The target was a GAF domain-containing protein. Its binding site spanned exposed strand residues, an adjoining loop and the end of a helix near the C-terminus.

Target sequence: MSKNKYEEVLMKIEKTLKEEKNAWKKLERVCELLREIPHYQWVGFYLVRGEELVLGPFSGEPTEHVRIPFGLGVCGRAAKEKRILVVQDVSKESNYLACSPKVKSEIVLPVFKEGEIIGELDIDSHYLSPFSDEDVSFLEVVAREVSDILYSIWRELHGWGKTSNL

Starting minibinder sequence: QSSSSSEEAEEAFQKFMDAMFDEYLDRMEALFKLQKKVKKQPGGSESSKKDKAKAEQMEQDLEALFEQMQEERREFAESQ

Here is the predicted structure of the unmutated complex.
């Protein structure tokens, strides 16, 4: 993957974050822009709600995994372990939630706000071993840049009473 | 008058919003199951056309529900 492609996508993401006003639409467009990278075939955000992940903004084919308990699949494991999981070949993964027979690999990045996990960036690929160190570094930047926006959506799901002293 | 009364209103509102969001998730799951069914059907069949129309209506209803949820939060915030 050309270094220019990651830079181009990042610039488009940063422009969208400044221009779009609606938090949900911002993240939908982030997912669409990330799919301009050829080996990112499905891109979505999940939000933490109690001990499960609920599907937020995404781009790609519909998925049945609208709710994912912590510990289940790559997404649920990443949430439970609170770390990036890079699965270069899902056929070798005993704890995998099959979305589509086309999916061969998955990367999940937890997103944090003030030390608490609030959601995840999840990317499926149709290629084996597609995620390089460059992908990880790039996606870590993206996850950091969207964290406040994902947090605003997270707050809407949880209401102001849980996050406010007022 | 008291902060306790304001806390009760916030808790009641949060329970209302949780229920709306659970309904939203249930509808999203149903929509995605129908869309997958349509994708497996022979193109142009009478069943496929009916299921496509239903999925389109469900998409519109889902968007409307999401917009309603955002409006409910805005109205509650303004009332506090």

The 80-residue binder laid its first helix across target R49, V54, L55, V66 and R67, while its second helix reached target W24 and E156. All structures and binding effects described here were computed, and none was measured. Each candidate was built from and compared with the reference, the best design up to that point. Residues belong to the binder unless labelled as the target's.

## Candidate 1

L25D with R73H produced far weaker predicted binding. L25 had rested against target V54, V66 and R67, while R73 had contacted target E156 and W160. The candidate could not be placed reliably on the target. Putting a carboxylate beside the valines was plausibly costly, but the two replacements were not separated.

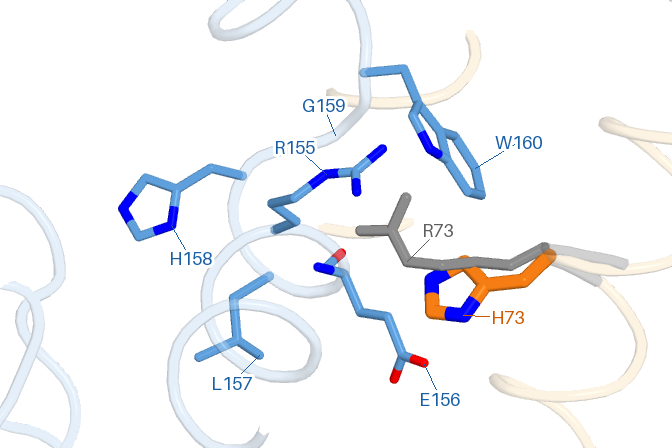
R73H near target E156 and W160, with the candidate superposed on the reference pose (old side chain gray, new orange, target residues blue). These views use one predicted model apiece and draw its polar contacts as dashes; only those that persist from model to model count as bonds in the text.

## Candidate 2

When K39E and Q70K were tried, modelled binding dropped. K39 had formed a salt bridge with target E61, and Q70 had grazed target N22. No dependable pose emerged, so repulsion between E39 and target E61 remained only a possible explanation.

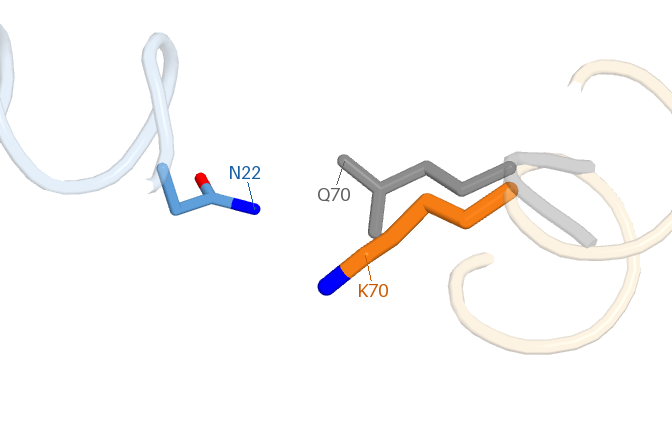
Q70K near target N22, with the candidate superposed on the reference pose.

## Candidate 3

The F21W/F32M candidate appeared, by prediction, to bind more strongly than the reference. W21 retained contact with target R49, V54 and L157, while M32 kept target F58, P62, T63 and V66 but lost target L55. The broader indole or the flexible methionine may have fitted better, although neither was tested alone. Both were carried into the new reference.

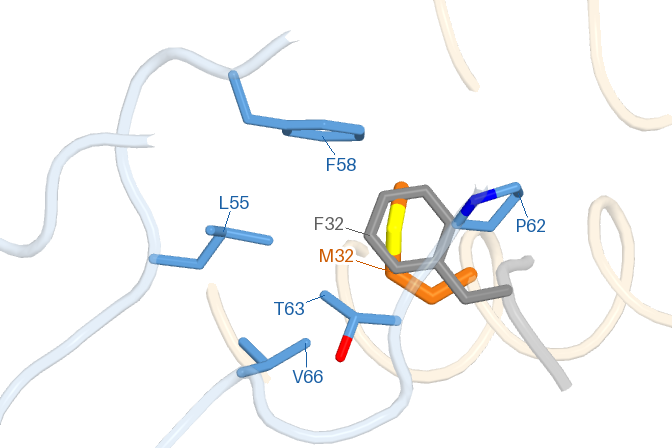
F32M among target L55, F58, P62, T63 and V66.

## Candidate 4

Predicted binding by the M17F/R73A candidate resembled that of the reference, which was retained. F17 met target L157 and H158, where methionine had made no lasting contact. A73 only brushed target E156, against which arginine had packed. Either a gain offset a loss, or neither mattered much.

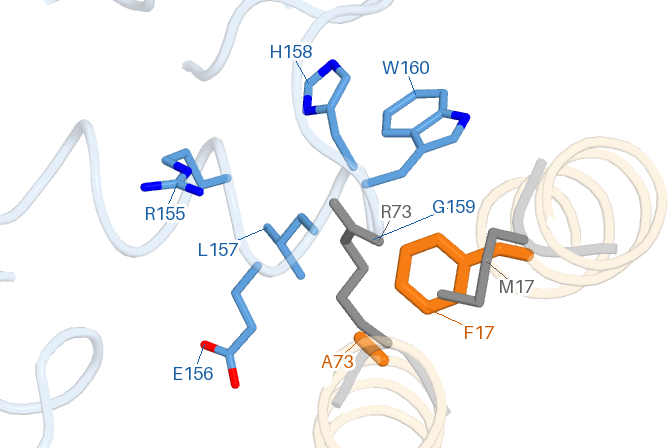
R73A and M17F beside target E156, L157 and H158.

## Candidate 5

Between M32Y and the reference, the predicted advantage went to the reference. Tyrosine kept target P62 and T63 and reached target E64, but gave up target F58 and V66. M28 and E29 also lost target V66. A rigid ring bearing a hydroxyl probably suited this largely nonpolar patch less well than methionine.

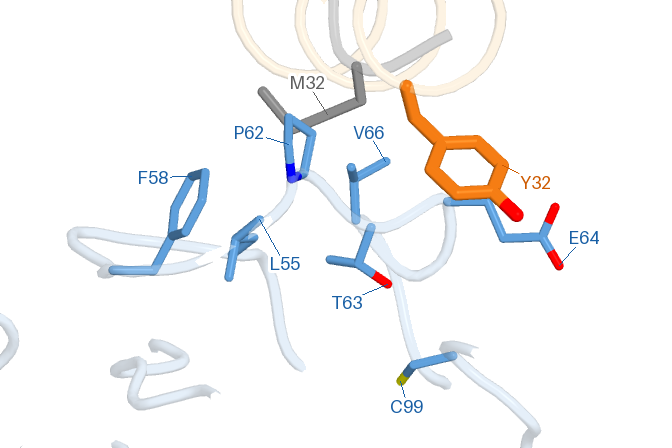
M32Y near target F58, P62, T63, E64 and V66.

## Candidate 6

F16R and D26Y together left computed binding essentially unaffected and were not adopted. Position 16 had no persistent target contact with either side chain. Y26 forfeited the salt bridge from D26 to target R67, and E29 lost its own. D22 gained one to the same arginine, perhaps compensating.

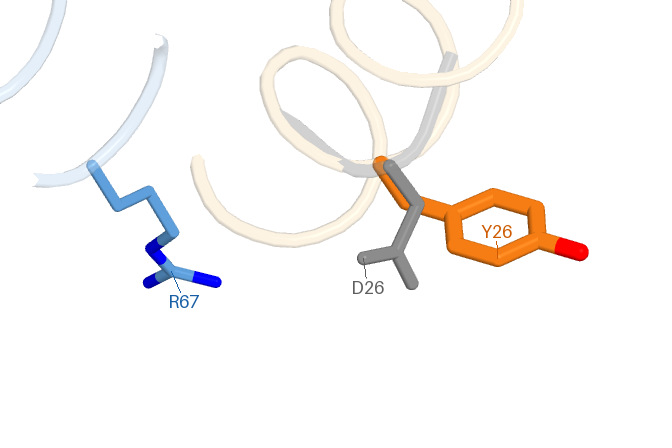
D26Y beside target R67.

## Candidate 7

M17L produced little change in predicted binding, and the reference stood. Leucine skimmed target E156 through G159, where methionine had lacked a stable contact. Such glancing contact presumably buried too little surface to matter.

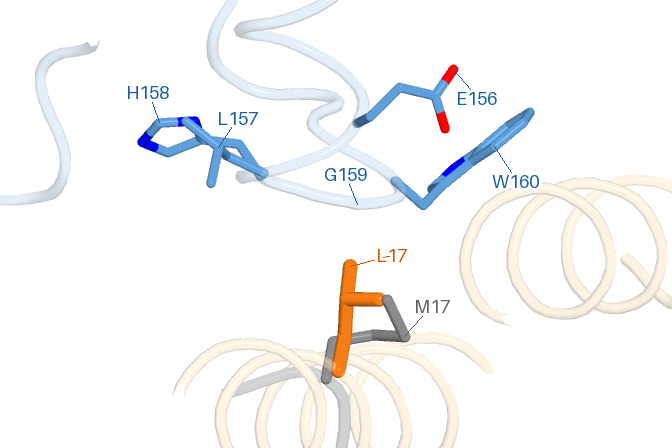
M17L alongside target E156 through W160.

## Candidate 8

With D18S and M28K, binding fell sharply in the model. S18 kept the backbone hydrogen bond to target R49 and exchanged the aspartate's salt bridge for a further hydrogen bond. K28 touched target L55 as well as V66, the methionine's partner. Either the lost ion pair or a charge placed against nonpolar side chains could have been responsible.

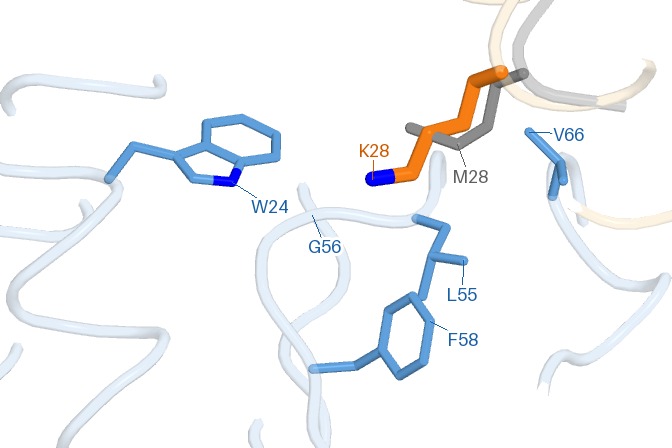
M28K near target W24, L55, F58 and V66.

## Candidate 9

The D22E candidate was predicted to bind about as strongly as the reference and was set aside. The longer acid kept the salt bridge to target R49 and added one to target R67. It also approached target E52, whose like charge may have cancelled the benefit.

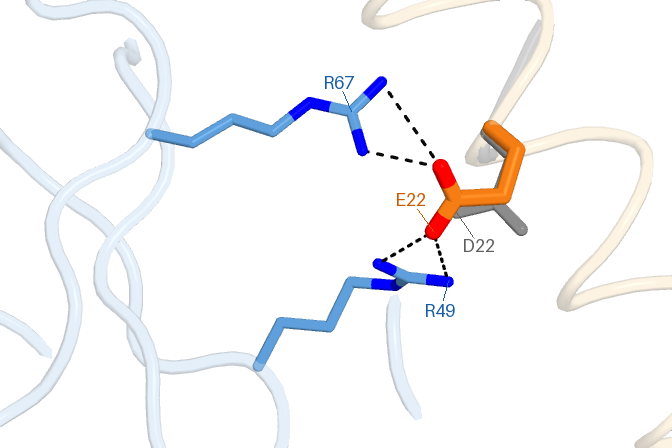
D22E with target R49 and R67.

## Candidate 10

Modelled binding by the K15L/D18Q candidate was comparable to that of the reference, which remained in place. Position 15 stayed clear of the target. Q18 lost both the salt bridge and the backbone hydrogen bond to target R49, keeping only slight contact. The charge at position 18 therefore seemed dispensable.

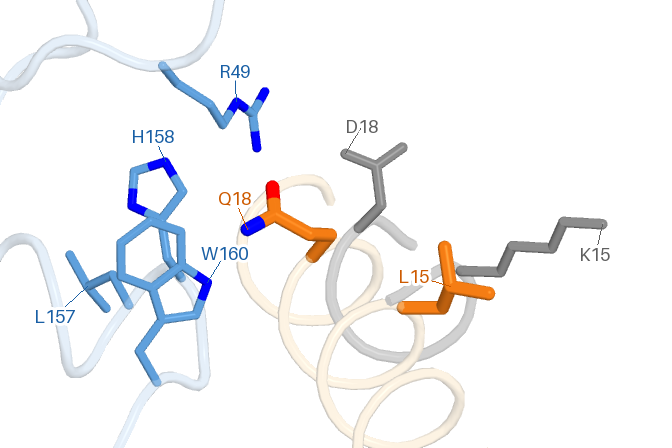
D18Q and K15L, shown with target R49, L157, H158 and W160.

## Candidate 11

Q14M against the reference was a predicted tie, so glutamine was kept. Q14 had lightly touched target G159, whereas methionine lay against target K162. That contact with the C-terminal tail brought no net benefit amid gains and losses elsewhere.

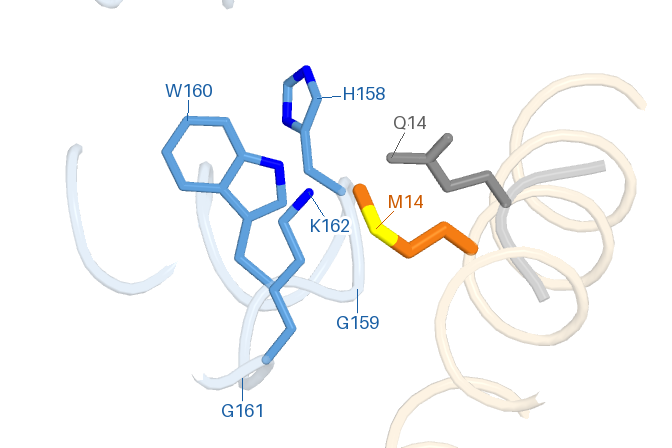
Q14M beside target H158 through K162.

## Candidate 12

F66Y and R73H were examined together, and they enhanced predicted binding. Y66 stayed against target W24, lost target L157 and gained a hydrogen bond to target E156. H73 kept contact with target E156 and added target G159. The hydroxyl, the compact imidazole or both may have suited this helix end, and the pair entered the reference. The tolerance of H73 here pointed to L25D as the likelier problem in candidate 1.

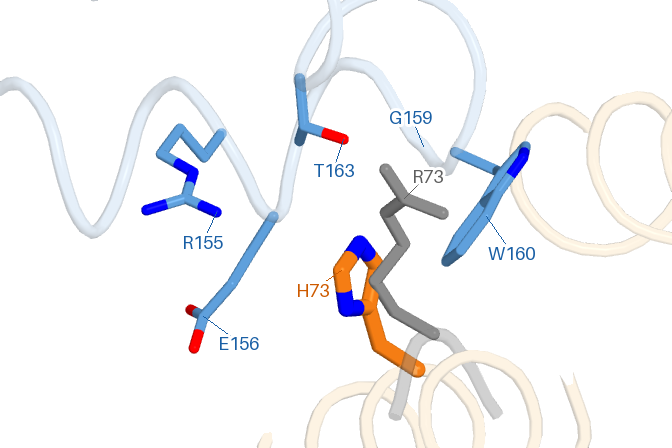
R73H near target E156, G159 and W160.

## Candidate 13

Q14K with Q70A produced weaker computed binding, and both were discarded. K14, like the glutamine before it, only grazed the region around target H158. Q70 had packed against and hydrogen-bonded to target E156, which alanine scarcely reached. That loss offered the simplest explanation, although a cost from the lysine was not excluded.

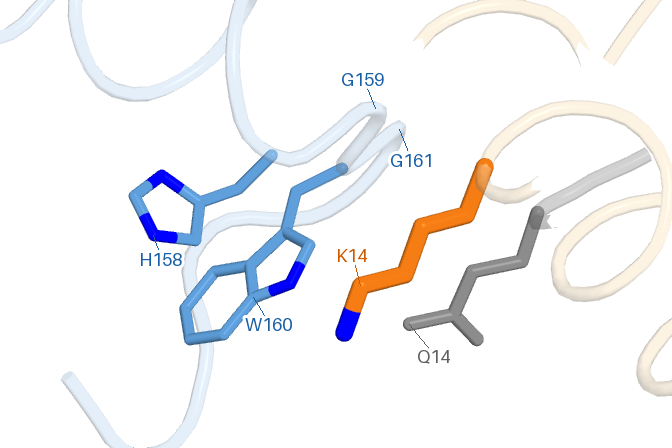
Q14K beside target H158 through G161.

## Candidate 14

When L25Q and D26M were tried, modelled binding declined steeply. Q25 retained target V54 but lost target R67, and the salt bridges from D26 and E29 to that arginine disappeared. Because candidate 6 had tolerated losing the same bridges, the polar replacement of L25 was the stronger suspect, consistent with candidate 1.

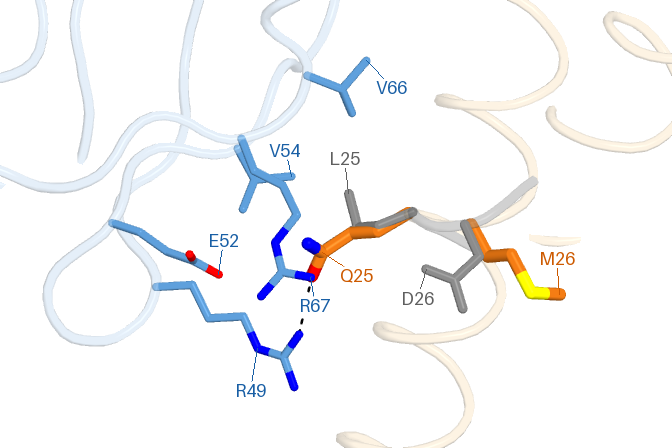
L25Q and D26M near target V54, V66 and R67.

## Candidate 15

D18S alone appeared to bind more strongly than the reference in the prediction, and it was carried forward. Serine kept the backbone hydrogen bond to target R49 and added another hydrogen bond to that residue. E10 gained hydrogen bonds to target G161 and S164, while Y66 and Q70 lost their hold on target E156. A small hydroxyl side chain may have let the helix settle more favorably. The result also implicated M28K in candidate 8, although the background had since changed.

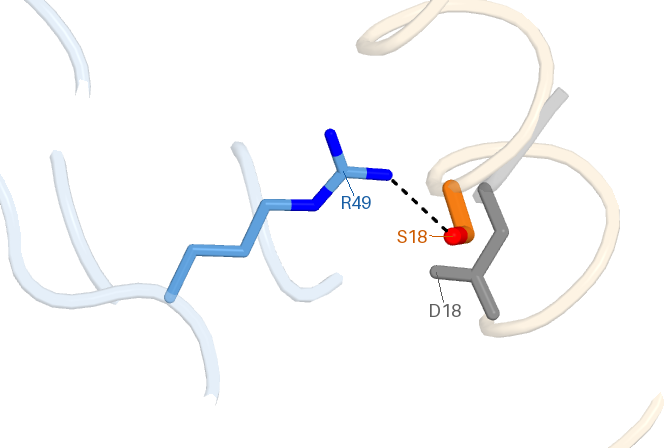
D18S beside target R49.

## Final design and target preferences

Candidate 15 was the best design overall, combining D18S, F21W, F32M, F66Y and R73H. Its predicted binding was far better than that of the starting design, and its interface was modelled with confidence.

Final sequence: QSSSSSEEAEEAFQKFMSAMWDEYLDRMEALMKLQKKVKKQPGGSESSKKDKAKAEQMEQDLEALYEQMQEEHREFAESQ

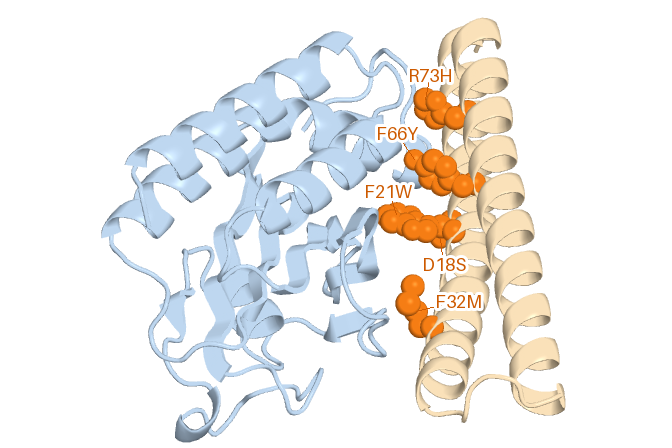
The final complex, with the target pale blue, the binder pale orange and side chains differing from the start as orange spheres.

The predictions favored a nonpolar stripe along the first helix. It comprised a large aromatic, W21, against target L47, R49, V54 and L157; L25 on target V54; M28 on target L55 and V66; and flexible M32 on target F58 and P62. Polar residues flanked it: small S18 hydrogen-bonded to target R49, acidic D22, D26 and E29 paired with target R67, and K36 and K39 paired with target E64 and E61. On the second helix, aromatic Y66 against target W24 and H73 near target E156 and G159 were favored as a pair. The replacements tried at positions 14 through 17 offered no predicted gain.

The predictions argued against tyrosine at position 32 and, by inference from paired replacements, against polar or charged side chains at 25 and 28. Less certainly, they discouraged reversing the charge at 39 or replacing Q70.